# Edits to a minibinder against a UPF0033 domain-containing protein

The target is a UPF0033 domain-containing protein from Eubacteriales.

Target sequence: MDNLIDARGLACPEPVIMVQQAVKKSNDFQIIVDNNIAVQNITRFCNNKGFSITKKDENGEFILHITKK

Starting binder sequence: SLFRLRESDVSSAVDALVAHAHGLGRVFGFRRLAERFIRRVRHRVRSMSRERIVDIFSDLMLDFIDRVDGKPFREREREFERFLDAMARRIAQ

Computed backbone of the complex, before any changes:
């Protein structure tokens, strides 16, 4: 995917803010994060906004695929 | 590491408080407000679980970032103060 956002190494709240900004520009994107707090915050953000989110666990990193419905 | 929020890097409620408050303070430009807040609540936080602090922070942070999106600096600063006050109230519970 050409729309992968790399948020590895970034601390709360930067990853979820990147998602907040990304949904203004795209209906379908992925973000990679490296900690469970980022996964939890992004998942909660998506649920609050009604966005679809799926997660793949890749050796301690998490690829989150986000789509607007 | 006082400025990192990786789960593996925070081991206590106080560490979680510092990491989260400094993270928001750093990103939004309100470090001094965050530092003053930390000094106000750290004694109470010492007796709390790390998980409780992370839960309180997560509940309030997402509301804050939504409310300040697209807002001018003075409104963001006021909302950050309201966020910190809400944190303090939840911590006092």
């Amino acid at each position: 995917m050409d729309n992968l956002i790399d948020a590895r190494g970034l601390a709360c709240p930067e990853p979820v803010i990147m998602v907040q900004q990304a949904v203004k520009k795209s209906n379908d994107f992925q973000i990679i994060v490296d900690n469970n707090i980022a996964v939890q915050n992004i998942t909660r953000f998506c649920n609050n906004k009604g966005f679809s989110i799926t997660k793949k666990d890749e050796n301690g990193e998490f690829i989150l695929h986000i789509t607007k419905k | 590491s006082l400025f990192r929020l990786r789960e593996s890097d925070v081991s206590s409620a106080v560490d979680a408080l510092v990491a989260h408050a400094h993270g928001l303070g750093r990103v939004f430009g309100f470090r001094r407000l965050a530092e003053r807040f930390i000094r106000r609540v750290r004694h109470r936080v010492r007796s709390m679980s790390r998980e409780r602090i992370v839960d309180i922070f997560s509940d309030l942070m997402l509301d804050f970032i939504d409310r300040v999106d697209g807002k001018p600096f003075r409104e963001r600063e006021r909302e950050f103060e309201r966020f910190l006050d809400a944190m303090a109230r939840r911590i006092a519970q």

All structures and binding effects here are computed predictions, not experimental findings.

## 1. Arg6Asn/Asp66Pro

Under Arg6Asn/Asp66Pro, predicted affinity falls far below that of the parent, the best design so far, which is replaced only when a mutant improves on it. Binder Arg6, in a loop, has no steady target contact, whereas Asp66 in helix 3 forms a salt bridge with target Lys49. The mutant cannot be placed reliably. Proline removes the charge and may distort the helix, although the two edits are not separated.

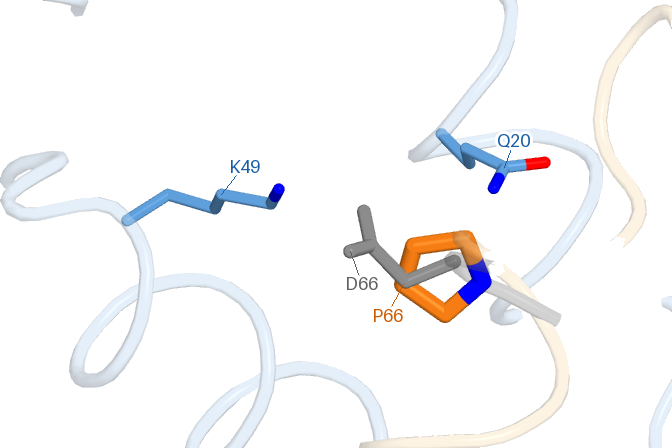
Asp66Pro overlaid on the parent's pose near target Gln20 and Lys49, with the old side chain gray, the new one orange and target residues blue. Only one of the repeated predictions is pictured each time, with dashes for its possible hydrogen bonds; the description keeps to bonds found in a majority of the models.

## 2. Arg6Glu/Phe28Leu

The model indicates that Arg6Glu/Phe28Leu greatly weakens the interface. In the parent, Phe28 of helix 1 rests against target Ile17; the mutant has no dependable binding mode. Leucine may cover this hydrophobic residue less well, but the charge reversal at binder position 6 could also contribute.

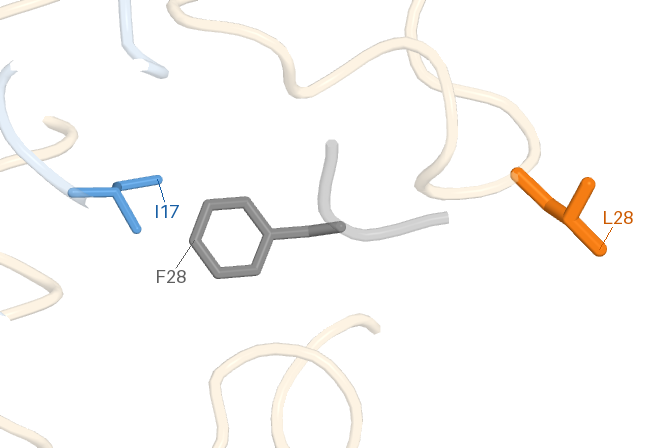
Phe28Leu overlaid on the parent's pose beside target Ile17.

## 3. Phe57Arg

Modelling Phe57Arg suggests much poorer binding. Binder Phe57, in helix 3, makes no steady target contact and the mutant's placement is uncertain, so contacts do not explain the result. A charge here may disturb hydrophobic packing within the binder.

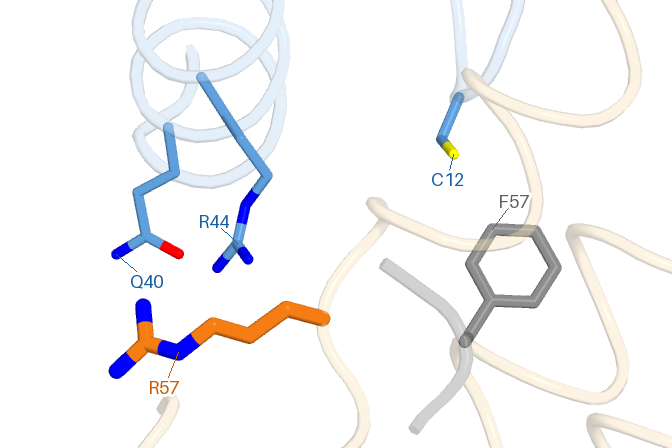
Phe57Arg overlaid on the parent's pose, with target Cys12, Gln40 and Arg44.

## 4. Glu7Pro/Ser8Ala

With Glu7Pro/Ser8Ala, computed affinity drops steeply. Neither loop residue steadily engages the target in the parent, and no reliable complex emerges for the mutant. An altered loop conformation is one possible cause.

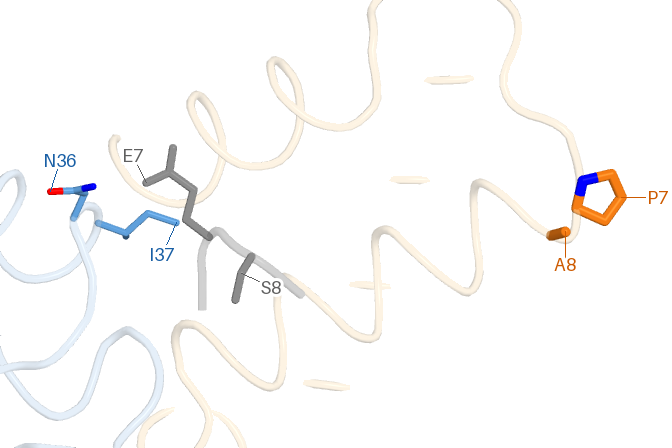
Glu7Pro/Ser8Ala overlaid on the parent's pose, with target Asn36 and Ile37.

## 5. Gly23Ala/Asp55Arg

The model predicts that Gly23Ala/Asp55Arg weakens the interface. Binder Gly23, in helix 1, only grazes target Cys12 and Pro13, while alanine sits against Pro13. The binder shifts: its Val27 leaves Pro13 and its Val54 meets target Ile37. Position 55 in helix 3 has no steady contact before or after. The added methyl group may displace helix 1, though its effect is not isolated.

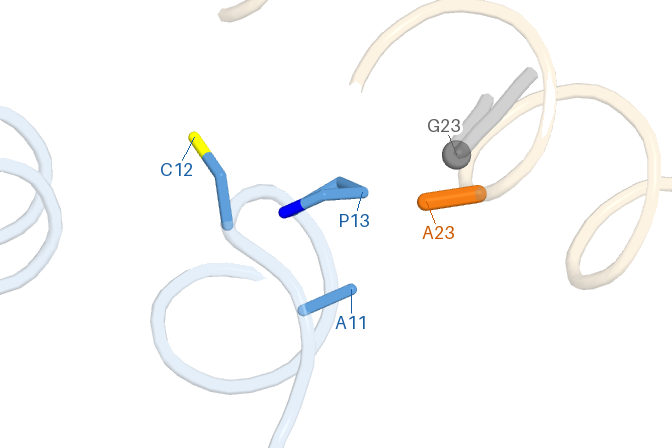
Gly23Ala with target Ala11, Cys12 and Pro13.

## 6. Gly23Ile

Modelling Gly23Ile points to poorer binding. Isoleucine contacts target Pro13 and Glu14, but the binder moves, its Val27 losing both residues and its Met61 losing target Asn41. New contacts from binder Leu5 and Arg6 to target Arg8, Gly9 and Ala11 apparently do not compensate. Both substitutions at position 23 fit the idea that glycine leaves room for helix 1 to lie close to the target.

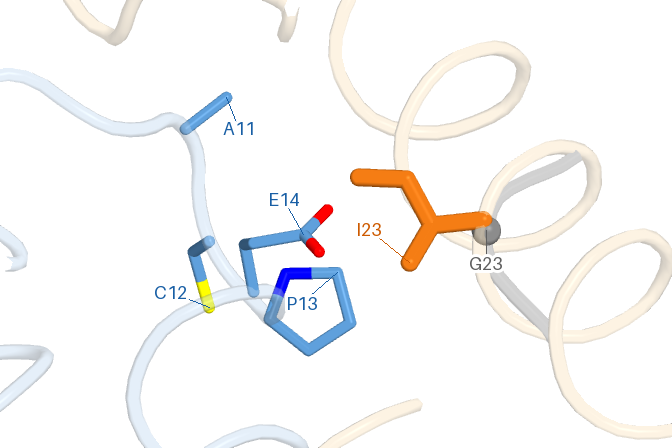
Gly23Ile with target Ala11, Cys12, Pro13 and Glu14, the parent overlaid on the mutant's pose.

## 7. Ser58Leu

Under Ser58Leu, expected affinity moves sharply downward. The parent's Ser58, in helix 3, hydrogen-bonds to target Asn41, and the mutant finds no convincing position. Leucine cannot make that side-chain bond and may be too bulky for the site.

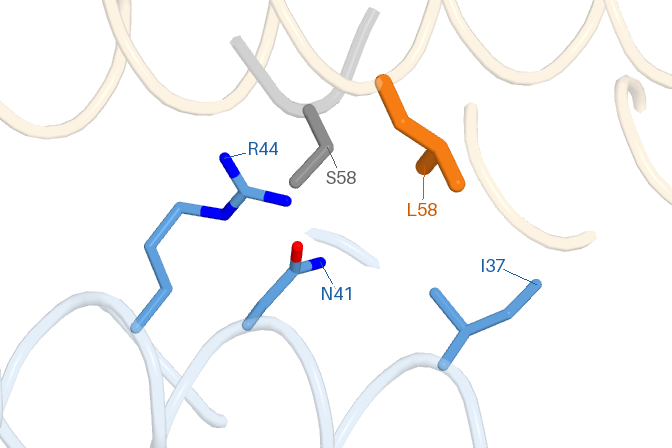
Ser58Leu overlaid on the parent's pose, with target Ile37, Asn41 and Arg44.

## 8. Arg6Glu/Ser58Gln

According to the model, Arg6Glu/Ser58Gln severely weakens the interface. Glutamine keeps a hydrogen bond to target Asn41 and adds one to Gln40, yet the binder shifts and its Met61 loses target Cys12. Together with Ser58Leu, this suggests that small size matters at position 58. Arg6Glu may share responsibility, although that position still lacks a steady contact.

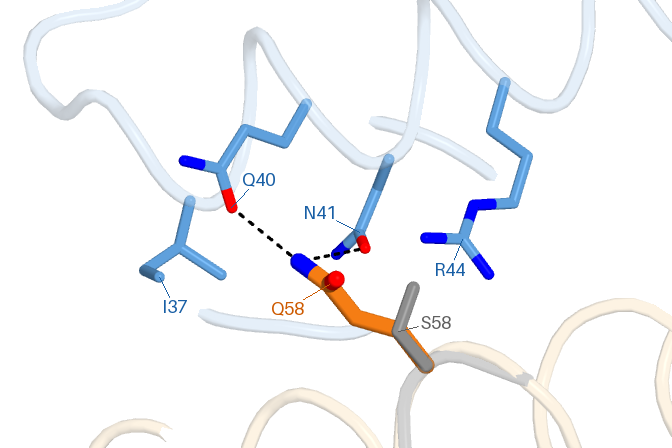
Ser58Gln with target Ile37, Gln40, Asn41 and Arg44.

## 9. Arg6His/His20Ser

Calculations on Arg6His/His20Ser suggest far poorer binding. Binder His20, in helix 1, lies against target Cys12, whereas serine merely brushes target Ile37; position 6 stays unengaged. The binder repositions and gains contacts elsewhere, but loses its Arg26 salt bridge to target Glu14 and its Val27 packing with Pro13 and Glu14. The histidine ring may help seat the helix, though neither edit is tested alone.

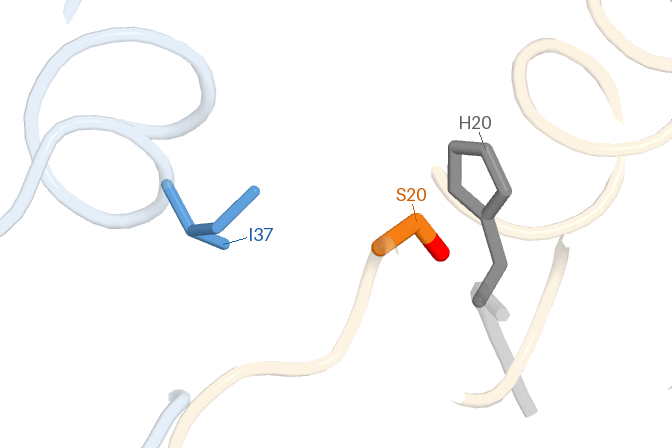
His20Ser with target Ile37, the parent overlaid on the mutant's pose.

## 10. Arg26Leu/Arg50Lys

With Arg26Leu/Arg50Lys, predicted affinity falls greatly. In the parent, Arg26 of helix 1 pairs with target Glu14, and Arg50 of helix 3 only skims target Ile37. The mutant's binding mode is unresolved. Removal of the salt bridge seems a likelier cause than the conservative lysine substitution.

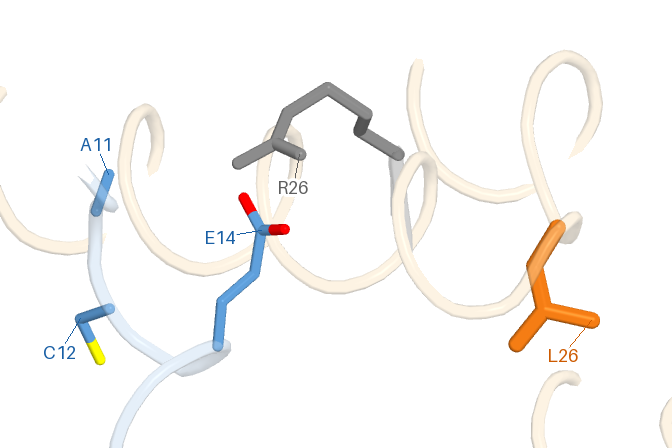
Arg26Leu overlaid on the parent's pose, with target Ala11, Cys12 and Glu14.

## 11. Arg26Lys/Phe57Tyr

The model indicates that Arg26Lys/Phe57Tyr weakens the interface. Lysine retains the positive charge but does not sustain the bridge to target Glu14, perhaps because it is shorter. Binder Tyr57 reaches target Cys12 while binder Met61 loses it, so either edit could be responsible.

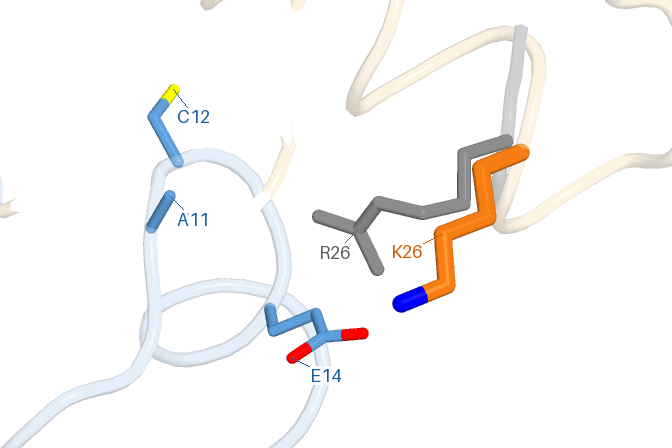
Arg26Lys with target Ala11, Cys12 and Glu14.

## 12. Arg26Leu

Modelling Arg26Leu alone suggests much poorer binding. The bridge to target Glu14 disappears and the binder shifts, separating its Val27 from Glu14 and its Asp59 from target Arg44. This edit is therefore damaging even without Arg50Lys, plausibly because a polar partner for Glu14 helps orient the binder.

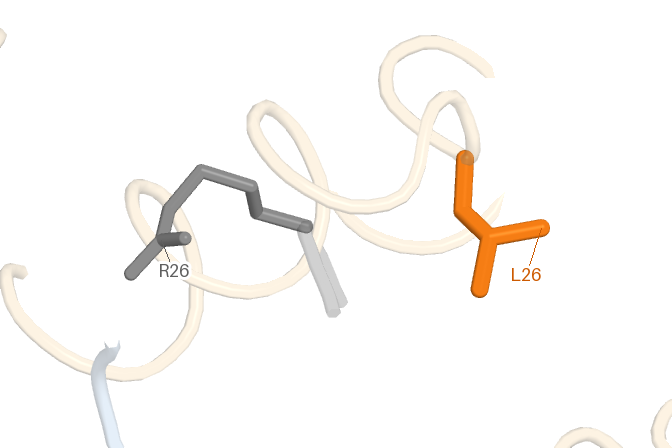
Arg26Leu, the parent overlaid on the mutant's pose, with no target residue near enough to draw.

## 13. Leu24Lys

Under Leu24Lys, computed affinity declines steeply. The parent's Leu24, in helix 1, lies against target Pro13, and the mutant cannot be positioned with confidence. A charged side chain is probably a poor match for the nonpolar proline ring.

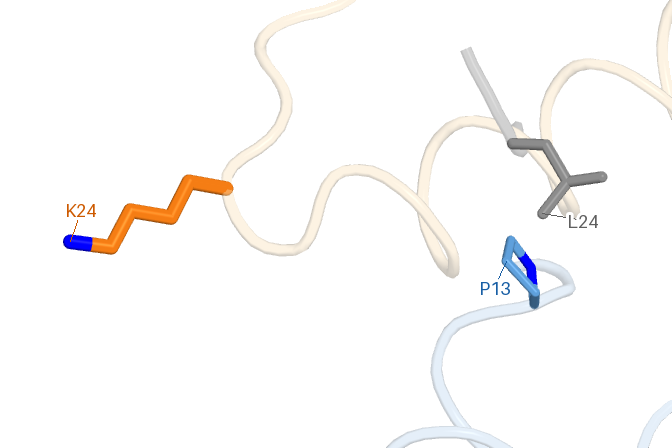
Leu24Lys overlaid on the parent's pose beside target Pro13.

## 14. Val27His/Ile53Leu

The model predicts that Val27His/Ile53Leu strengthens the interface. In helix 1, histidine keeps valine's contacts with target Pro13 and Glu14, extends to Ile17 and hydrogen-bonds to Glu14. Binder Arg26 loses its salt bridge, so His27 may take over as the polar partner of Glu14. Position 53 in helix 3 has no steady target contact in either form, but a contribution through the fold cannot be excluded. Both edits are carried into the new parent.

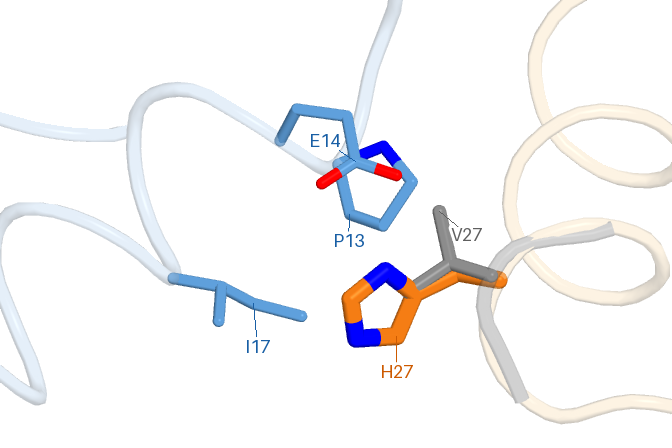
Val27His with target Pro13, Glu14 and Ile17.

## 15. Ile65Leu

Calculations on Ile65Leu suggest better binding. At this helix 3 position, both residues contact target Ile17 and form a backbone hydrogen bond with target Gln20, so the contacts do not explain the gain. Leucine may fit the surface better or favor the helix more than the β-branched isoleucine does. This mutant becomes the parent.

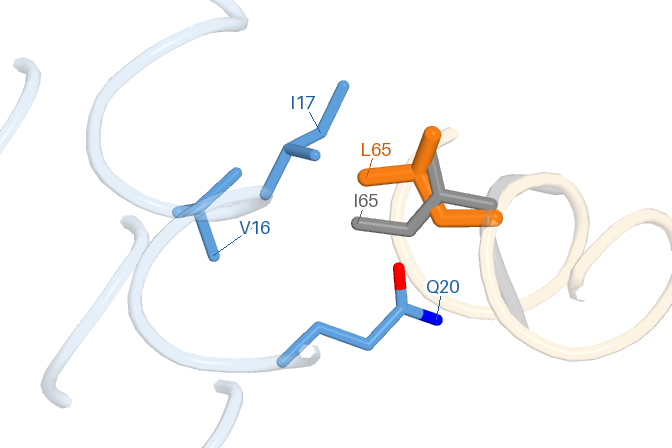
Ile65Leu with target Val16, Ile17 and Gln20.

## 16. His22Gly/Val54Thr

With His22Gly/Val54Thr, predicted affinity moves downward. Binder position 22 remains without a steady contact, and position 54 still only grazes target Gln40. Elsewhere, binder Asp59 gains a salt bridge to target Arg44, but binder His20, Ser58 and Leu62 lose interactions with target Ile37, Arg44 and Val16, respectively. The effect appears indirect, possibly through glycine loosening helix 1 or threonine altering helix 3 packing.

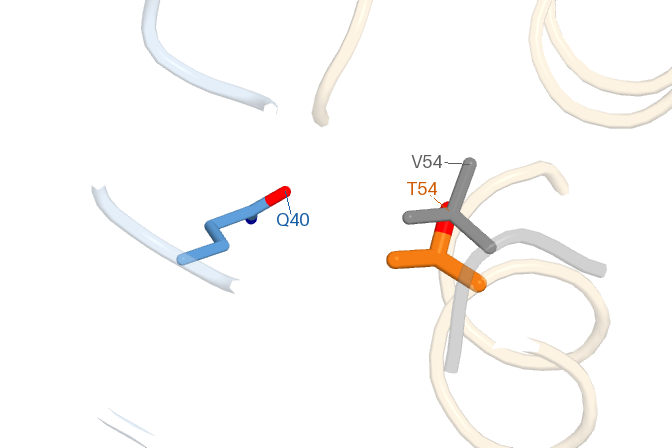
Val54Thr with target Gln40.

## 17. Glu7Pro

According to the model, Glu7Pro greatly weakens the interface. In the current parent, Glu7 rests against target Asn36. Proline gives up this contact, and the binder also loses the Ser58 hydrogen bond to target Arg44 and the packing of Met61 and Asp69 with target Cys12 and Gln20, respectively. Glu7Pro/Ser8Ala also fares badly in a parent without the Asn36 contact, suggesting that proline constrains the loop unfavorably.

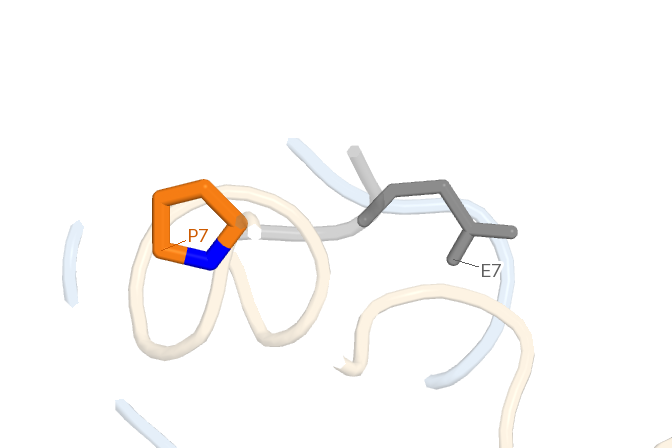
Glu7Pro, the parent overlaid on the mutant's pose, with no target residue near enough to draw.

## Final design and target preferences

The best design carries Val27His/Ile53Leu/Ile65Leu. It is predicted to bind better than the starting binder, and its interface is modelled with confidence.

Final binder sequence: SLFRLRESDVSSAVDALVAHAHGLGRHFGFRRLAERFIRRVRHRVRSMSRERLVDIFSDLMLDFLDRVDGKPFREREREFERFLDAMARRIAQ

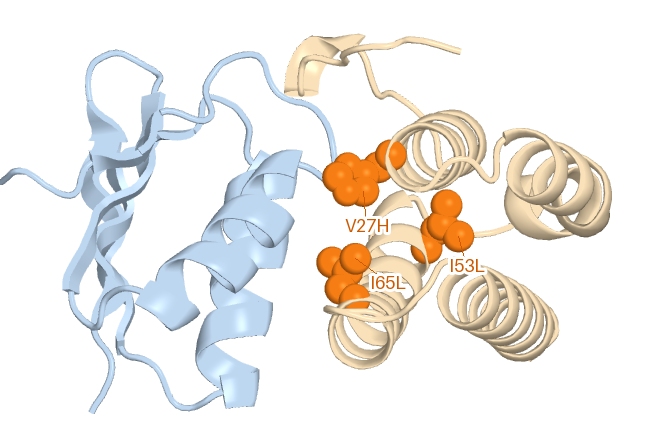
The final complex, with the target pale blue, the binder pale orange and side chains that differ from the start shown as orange spheres.

The predictions favor a binder whose helices 1 and 3 cover the nonpolar patch of target Cys12, Pro13, Val16 and Ile17. Helix 1 supplies rings at His20 and Phe28 and an aliphatic side chain at Leu24, while helix 3 supplies the hydrophobic Met61, Leu62 and Leu65, with leucine preferred over isoleucine at 65. Target Glu14 appears to need a polar partner, either binder Arg26 or a His27 that combines hydrogen bonding with packing.

Beside this patch, the favored design uses a small polar residue, Ser58, to bond with target Asn41 and Arg44. Its acidic Asp55, Asp66 and Asp69 pair with target Arg44, Lys49 and Lys24, respectively, and its loop residues Arg4 and Glu7 meet target Asp34 and Asn36. Several of these contacts are not tested individually.

On the binder, the predictions argue against replacing Gly23 with larger residues, adding bulk at 58, placing positive charge at 24 or 57, and introducing proline at 7 or, less certainly, 66. They also disfavor removing Arg26 when no other polar partner for target Glu14 is present. New contacts tend not to help when they push the binder away from those it already makes.